# Fitting a nanobody to the helices of an SPX domain

How does a binder grip a surface where oily and charged side chains lie side by side? That is the problem on this SPX domain-containing protein from Pentapetalae, whose largely helical site mixes leucines and isoleucines with acidic and basic groups. Covering hydrocarbon is generally favorable, but covering a charge is costly unless it finds a partner.

The target sequence: MKYGKKLREEVERTFPEWKAQFICYKELKIQLKLIYSRIVAVELFHVNNLRESNGFVQLLDAELNKAITFFYEKEEDYIIRLKELQIRASNLESQAEKLQVQKDILDFRAEMVLLLHYSVLNLTGLRKIVKKHNKRTGTSFQFSSMRRVMQQPSFSTDLLHQLMEHCAAMLYRLFL

The starting binder, a 112-residue nanobody: EVQLVESGGGLVQAGGSLRLSCVASGIEVELHPMAWYRQPPGNERDWVATIILDFTFFADSVKGRFTVSRDNAKNTLYLQMNSLEPEDTATYYCWDNKNQIWGQGTLVTVSS

Co-folded model of the target and the binder:
Amino acid sequence: MKYGKKLREEVERTFPEWKAQFICYKELKIQLKLIYSRIVAVELFHVNNLRESNGFVQLLDAELNKAITFFYEKEEDYIIRLKELQIRASNLESQAEKLQVQKDILDFRAEMVLLLHYSVLNLTGLRKIVKKHNKRTGTSFQFSSMRRVMQQPSFSTDLLHQLMEHCAAMLYRLFL
Amino acid sequence: EVQLVESGGGLVQAGGSLRLSCVASGIEVELHPMAWYRQPPGNERDWVATIILDFTFFADSVKGRFTVSRDNAKNTLYLQMNSLEPEDTATYYCWDNKNQIWGQGTLVTVSS
Repeated sequence: MKYGKKLREEVERTFPEWKAQFICYKELKIQLKLIYSRIVAVELFHVNNLRESNGFVQLLDAELNKAITFFYEKEEDYIIRLKELQIRASNLESQAEKLQVQKDILDFRAEMVLLLHYSVLNLTGLRKIVKKHNKRTGTSFQFSSMRRVMQQPSFSTDLLHQLMEHCAAMLYRLFL
Repeated sequence: EVQLVESGGGLVQAGGSLRLSCVASGIEVELHPMAWYRQPPGNERDWVATIILDFTFFADSVKGRFTVSRDNAKNTLYLQMNSLEPEDTATYYCWDNKNQIWGQGTLVTVSS
């Protein structure tokens, strides 16, 4: 399945308020076409003012920062929610409360799976669009912020997986 | 400005113990998800342990041998390493997840 189609399908399956937080892959492709048109102008008409595509670079940096900010804000929210769920699970007063806590833990884990998919889709899209840029411009284009993010453990989703493991342990205890 | 400074590394015999420290400035270690990573010679960094509030998480390779803790008064994160094996030889790094910042690292060498 082509990435652009997969992205649109996953965006339709996510929370409405998350839709704007996905990378704007179509707009990035449009900016890349503008770079190609500028390269052709340099080759055919000797226009010497194409040192860097400011529109593409600016949009890519903005989209990377948007994705990073949203992900980290969700991680902080999830840490708080995990603690709140742990307290509720430790202070059960009824079978009805136990069933509600079980449901809330399952719903929380499902949301974390959606954030995992969000991260994977955005990172994949960013890698693809940078690869397209480098191929079309004949350059080895590097963003310092994107290189830094790609080398960091947070986009390997280590913390998110750790939170999901804890949810699984809590559920296991509640089934006993 | 946020800084993380690791210390406590060194040479230790297999079966021995070592405690690493990560002193933080510019943050409160209690409020941030903090982690330990290690980079064996010639390899990539591997996750070791994480502490988030009062939750702790460990890689399978170190479960039961390592513990992680904080001293909030000293703004310091600790990694207690017991029953050390030669495979634990690595440079150990402290990580602040919120600011996405590494410390400089401290070398641990475990001899057989």

Numbering runs sequentially along each chain, with no antibody scheme, and all substitutions are in the binder. Every structure and outcome here is computed, not measured by experiment.

## CDR2 and the helical face

We want a binder at least as good as the starting design. Does a variant with p.Thr50Ala, p.Phe55Leu and p.Phe57Gln clear that bar? No, it is predicted to fall far short, with no reliable pose. In the starting design, Thr50 hydrogen-bonds to target Gln162, Phe55 rests against target Leu82, Lys83, Gln86 and His166, and Phe57 covers target Gln162 and His166. Removing both rings and a hydroxyl probably strips too much from one patch.

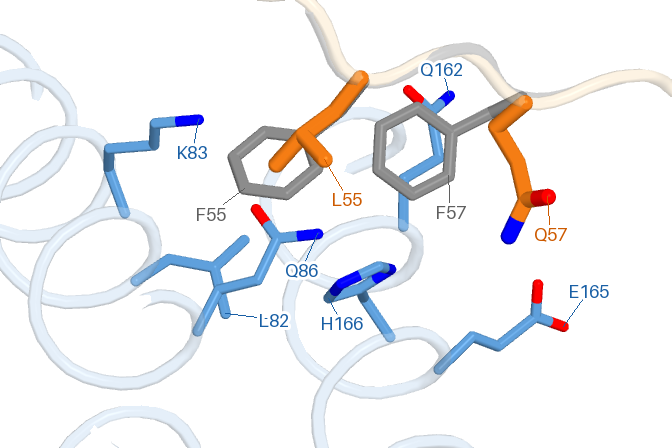
Substitutions p.Phe55Leu and p.Phe57Gln, overlaid on the earlier pose near target Leu82, Lys83, Gln162 and His166, with old side chains gray, new ones orange and target residues blue. Throughout, dashed lines are the polar contacts of just the one model drawn; the text goes by what most predictions agree on, which may be fewer bonds.

If we introduce p.Ile52Val, p.Phe55Val and p.Asn97Leu instead, does binding go down? Yes, predicted binding drops steeply, and the placement is again uncertain. Ile52 originally contacts target Ile79 and Leu159, while Asn97 in CDR3 hydrogen-bonds to target Glu75. Leucine cannot make that bond and both valines offer less surface, though the blame cannot be divided.

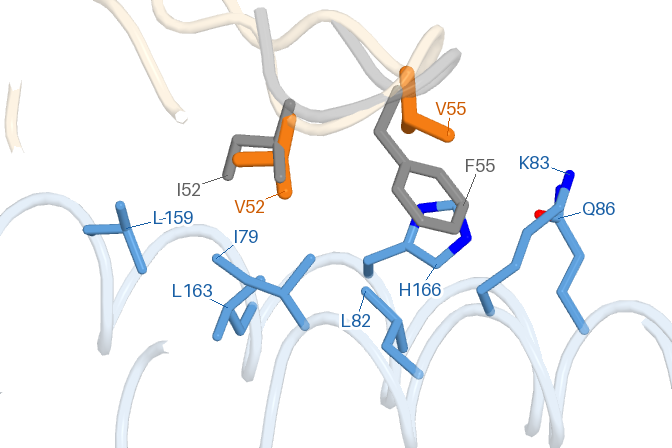
Substitutions p.Ile52Val and p.Phe55Val, overlaid on the earlier pose near target Ile79, Leu82, Lys83 and Leu159.

What do p.Ile52Ala, p.Phe58Tyr and p.Asn97His do to binding? They strengthen it in the prediction, and all three enter the best design so far. His97 keeps the hydrogen bond to target Glu75 and now lies against target Tyr72, a plausible benefit of a polar ring. Ala52 retains target Ile79 but releases Leu159, which binder Thr50 picks up as it loses its bond to target Gln162. Tyr58 only grazes that glutamine. No single substitution can claim the gain.

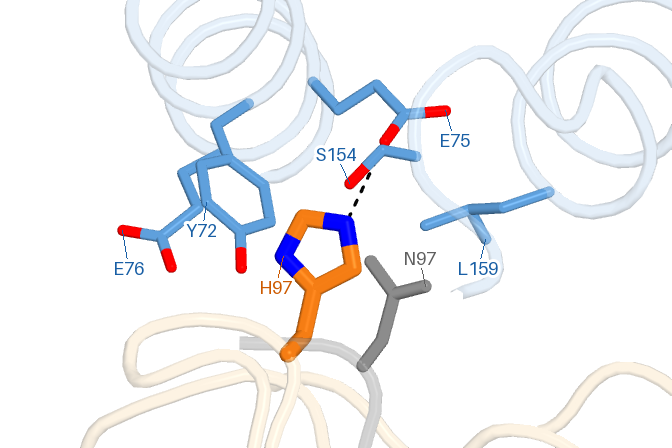
Substitution p.Asn97His beside target Tyr72, Glu75 and Glu76.

Does adding p.Thr50Pro, p.Phe57Trp and p.Tyr58Phe give something at least as good as this new design? No, the prediction is far worse and yields no trustworthy complex. Before the change, Phe57 fits among target Leu159, Gln162, Leu163 and His166, with Thr50 also on Leu159. Tryptophan may be too bulky, and proline may distort the strand. Reverting position 58 removes only a marginal contact.

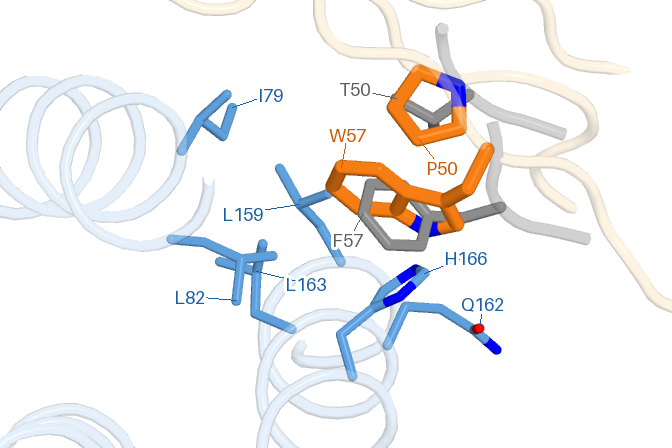
Substitutions p.Phe57Trp and p.Thr50Pro near target Leu159, Gln162, Leu163 and His166.

## CDR3 beside target Tyr72 and Pro153

With p.His97Ile, p.Lys98Tyr and p.Gln100Ser, does binding go down? Yes, it is computed to fall sharply. Ile97 reaches target Leu159 but cannot replace histidine's hydrogen bond to target Glu75. Ser100 still bonds to target Tyr72, yet loses glutamine's packing there and its bond to target Ser154. Tyr98 leans on target Tyr72 and Glu76 more than lysine does, which apparently fails to compensate.

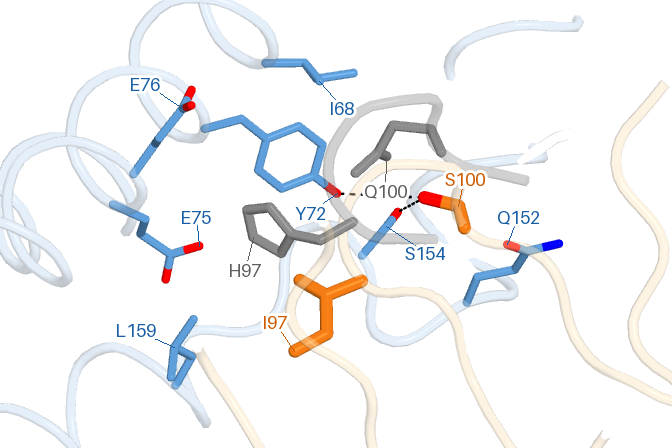
Substitutions p.Gln100Ser and p.His97Ile near target Tyr72, Glu75, Ser154 and Leu159.

What happens to binding with p.Leu53Val, p.Trp95Ile and p.Asn99Asp? The model weakens it greatly. Val53 keeps target Lys83 but no longer reaches Ile79. Trp95 covers target Gln152 and Pro153, whereas Ile95 finds no stable contact, and binder Trp102 also leaves Pro153. Position 99 has no lasting partner either way. Proline packs well against aromatic rings, so losing that cover is a plausible cost.

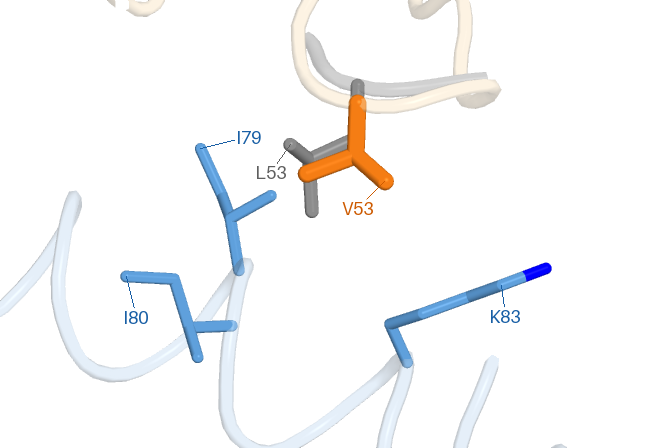
Substitution p.Leu53Val beside target Ile79, Ile80 and Lys83.

## CDR2 around target Lys83

Can a variant with p.Leu53Tyr, p.Asp54Asn and p.Phe57Arg match the best design so far? No, it is predicted to be much poorer, without a dependable pose. Asparagine lacks the charge for Asp54's salt bridge to target Lys83, and arginine brings a charge to where Phe57 meets target Leu159 and Leu163. Either could hurt. How tyrosine would replace Leu53 against target Ile79 and Lys83 remains unresolved here.

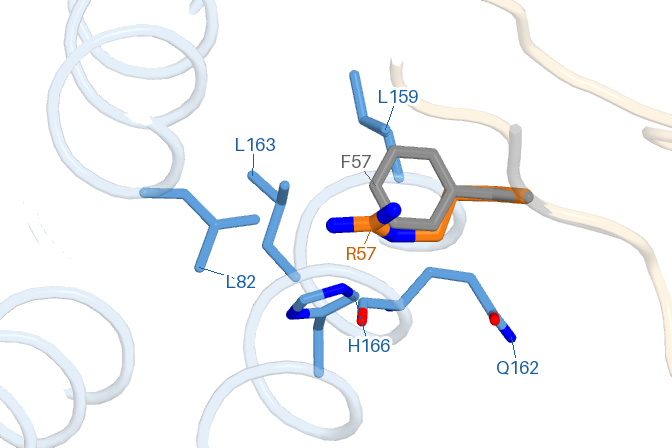
Substitution p.Phe57Arg, overlaid on the earlier pose near target Leu159, Gln162, Leu163 and His166.

If we make p.Ala52Lys, p.Asp54Glu and p.His97Ile, does binding suffer? Yes, the predicted loss is large, and no convincing arrangement emerges. Lysine puts a charge where Ala52 meets oily target Ile79, glutamate lengthens the partner of target Lys83, and isoleucine again removes the group that bonds to target Glu75. These are possible causes, none tested alone.

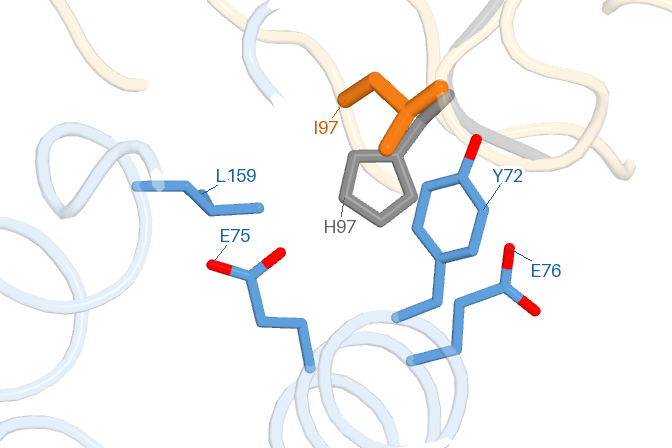
Substitution p.His97Ile, overlaid on the earlier pose near target Tyr72, Glu75 and Leu159.

How do p.Leu53Val, p.Phe55Ser and p.Tyr58Gly affect binding? They weaken it severely in the calculation, which cannot place the binder with confidence. Shortening Leu53 and Phe55 together probably uncovers much of the target helix from Ile79 to Gln86. Tyr58 contributes little direct contact, but glycine could loosen the backbone.

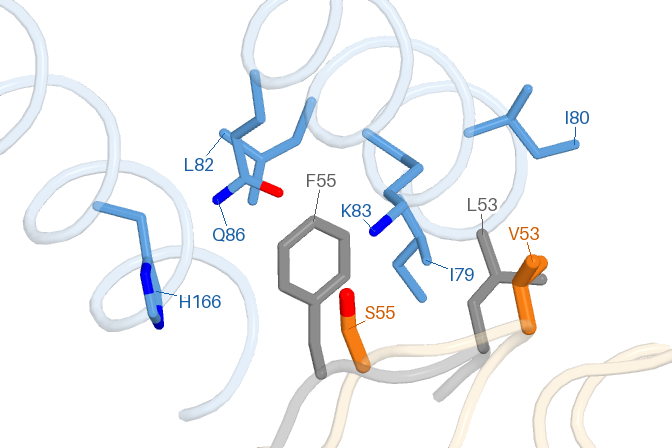
Substitutions p.Phe55Ser and p.Leu53Val near target Ile79, Leu82, Lys83 and Gln86.

Does the combination of p.His32Ala, p.Thr50Met and p.Phe55Val hold its own against the best design so far? No, its predicted binding is far weaker. Ala32 in CDR1 loses histidine's hydrogen bond to target Glu76. Met50 adds target Asp158 to its Leu159 contact, but Val55 keeps only target Lys83, abandoning Leu82, Gln86 and His166. Valine seems too short to span the two helices.

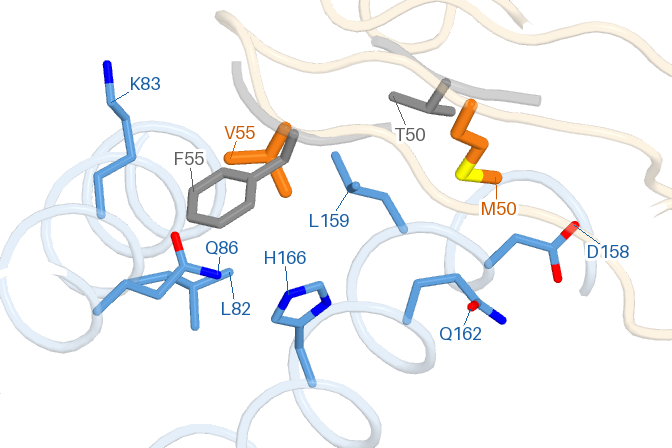
Substitutions p.Phe55Val and p.Thr50Met near target Leu82, Lys83, Asp158, Leu159 and His166.

Suppose we introduce p.His32Lys, p.Phe55Ile and p.Lys98Val: does binding go down? Yes, by a wide margin in the model. Ile55 likewise holds only target Lys83. Lys32 trades histidine's hydrogen bond for a glancing contact with target Glu76, and Val98 scarcely reaches that acid. Binder His97 also loses its bond to target Glu75. The recurring losses at position 55 suggest that an oily side chain is insufficient without the ring's reach.

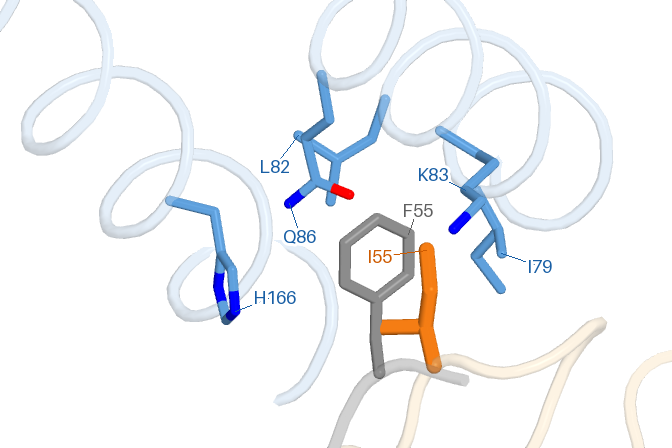
Substitution p.Phe55Ile near target Leu82, Lys83, Gln86 and His166.

## The loops facing target Tyr72 and Glu76

What do p.Ala52Tyr, p.Leu53Tyr and p.Gln100Ile do to binding? Nothing notable: predicted binding holds about steady, and they are not kept. Tyr52 extends alanine's contact with target Ile79 to Ile80 and Glu76, hydrogen-bonding to the acid. Tyr53 moves from target Ile79 and Lys83 to Ile80, while binder Asp54 loses its salt bridge. Ile100 lies against target Ile68 and Tyr72 but gives up glutamine's hydrogen bonds. The gains and losses appear to cancel.

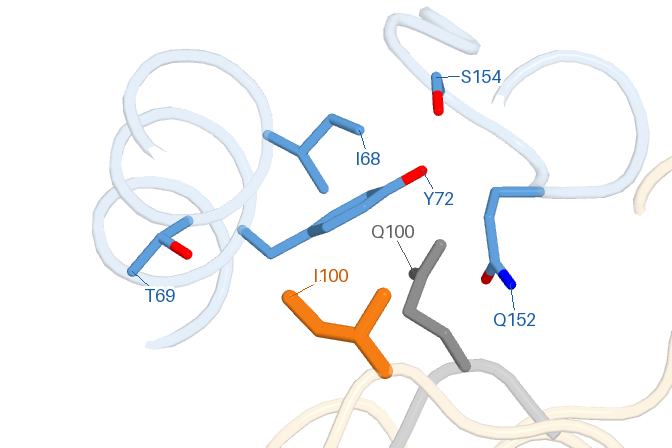
Substitution p.Gln100Ile near target Ile68, Tyr72, Gln152 and Ser154.

Is a variant with p.Leu31Lys, p.His32Arg and p.Lys98Arg at least as good as the best design so far? Yes, it roughly matches it in the prediction, without displacing it. Arg98 forms a salt bridge with target Glu76, which Lys98 only brushes. Arg32, however, loses histidine's hydrogen bond to the same acid, and position 31 stays clear of the target. Perhaps one partner simply replaces another.

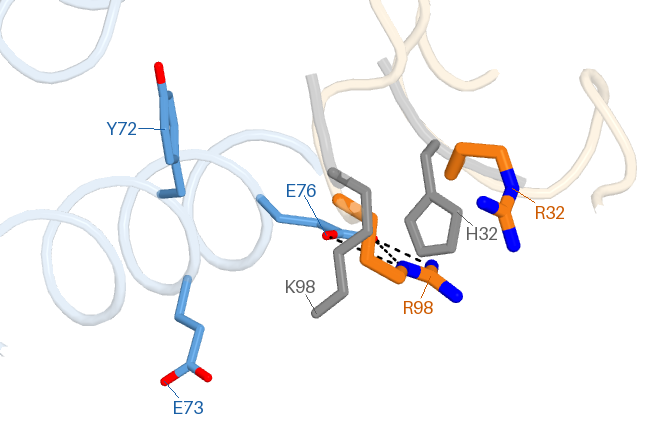
Substitutions p.Lys98Arg and p.His32Arg near target Tyr72, Glu73 and Glu76.

If we combine p.Ala52Tyr, p.Lys98Arg and p.Gln100Arg, does binding go down? No, it is predicted to rise, and all three join the best design so far. Tyr52 again covers target Ile79 and Ile80 and bonds to Glu76, where Arg98 adds its salt bridge. Arg100 exchanges glutamine's hydrogen bonds for one to target Thr69 and lies along target Ile68 and Tyr72. Binder Asp54 keeps its salt bridge, although His97 loses its bond to target Glu75. Since Tyr52 and Arg98 each appear in an earlier tie, their value may depend on the accompanying residues.

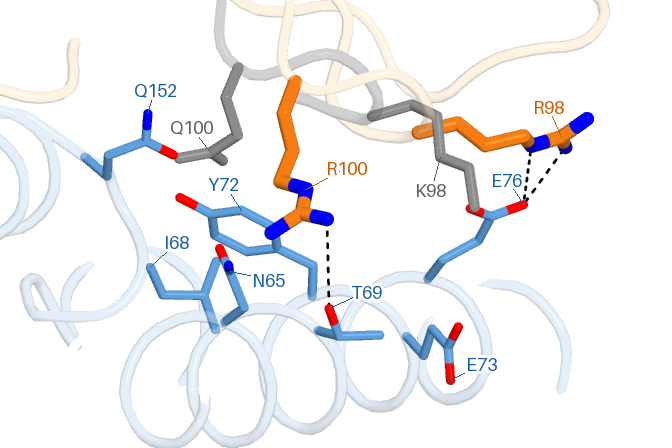
Substitutions p.Gln100Arg and p.Lys98Arg near target Ile68, Thr69, Tyr72 and Glu76.

What is the effect of adding p.Pro33His, p.Thr50Lys and p.Arg100His? Computed binding weakens drastically, leaving no credible pose. Pro33 sits against target Glu76 and Thr50 against target Leu159, so larger replacements may crowd the interface, with lysine also burying a charge. Histidine probably lacks Arg100's reach toward target Thr69.

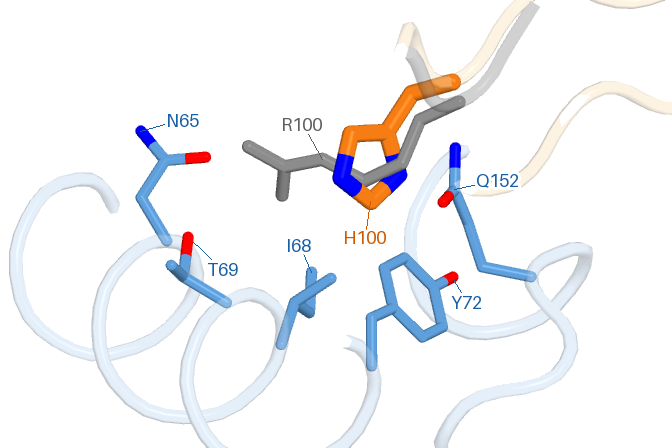
Substitution p.Arg100His, overlaid on the earlier pose near target Ile68, Thr69 and Tyr72.

Does a variant with p.Asp54Tyr, p.Tyr58Leu and p.Arg100Gln measure up to the best design so far? No, it is predicted to fall far below. Tyr54 loses the salt bridge and hardly meets target Lys83. Gln100 stays against target Ile68 and Tyr72 but drops the bond to Thr69, while Leu58 remains peripheral. Binder Tyr52 also loses its bond to target Glu76, and Leu53 leaves target Ile79 and Ile80, suggesting a wider disturbance of CDR2.

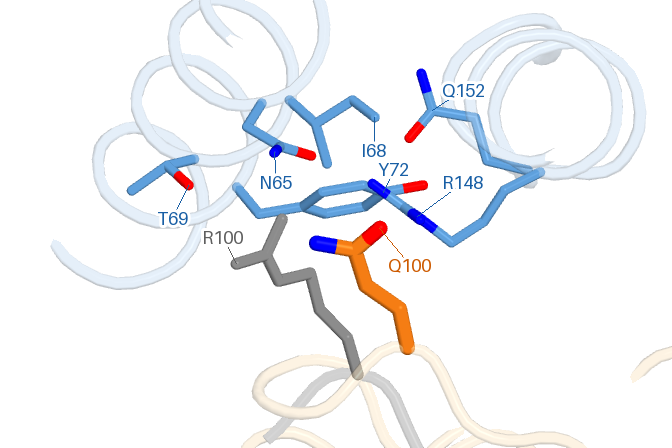
Substitution p.Arg100Gln near target Ile68, Thr69 and Tyr72.

## The whole interface

The best design overall carries p.Ile52Tyr, p.Phe58Tyr, p.Asn97His, p.Lys98Arg and p.Gln100Arg relative to the start. It is predicted to bind far better, with a confidently modelled interface.

Its sequence: EVQLVESGGGLVQAGGSLRLSCVASGIEVELHPMAWYRQPPGNERDWVATIYLDFTFYADSVKGRFTVSRDNAKNTLYLQMNSLEPEDTATYYCWDHRNRIWGQGTLVTVSS

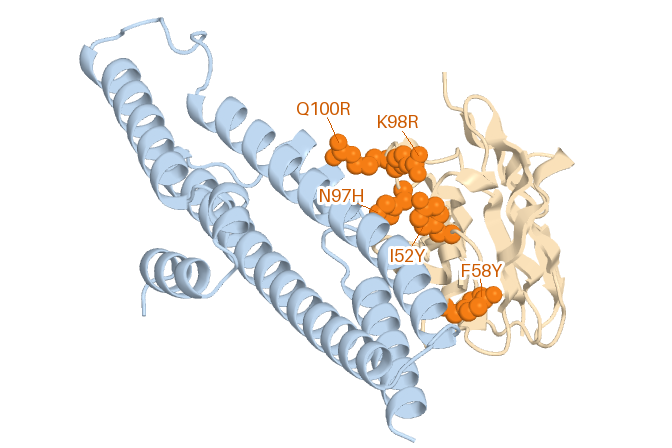
The final complex, with the target pale blue, the binder pale orange and side chains that differ from the start as orange spheres.

So what does this target want? Every round changes several residues together, so the preferences are inferences. The predictions favor phenylalanines at binder positions 55 and 57, which between them cover target Ile79, Leu82, Leu159, Leu163 and His166. Beside them, Leu53 supplies oily surface and Asp54 pairs with target Lys83. Compact Thr50 meets target Leu159, and Trp95 and Trp102 cover target Pro153.

Toward target Tyr72 and Glu76, the predictions favor side chains that combine packing with polar groups: tyrosine at binder position 52, histidine at 97, and arginines at 98 and 100. They argue against shrinking Phe55 or Trp95, replacing Thr50 or Phe57, disturbing Asp54, and putting a purely oily residue at 97. Each of those changes appears only in rounds with much weaker predicted binding.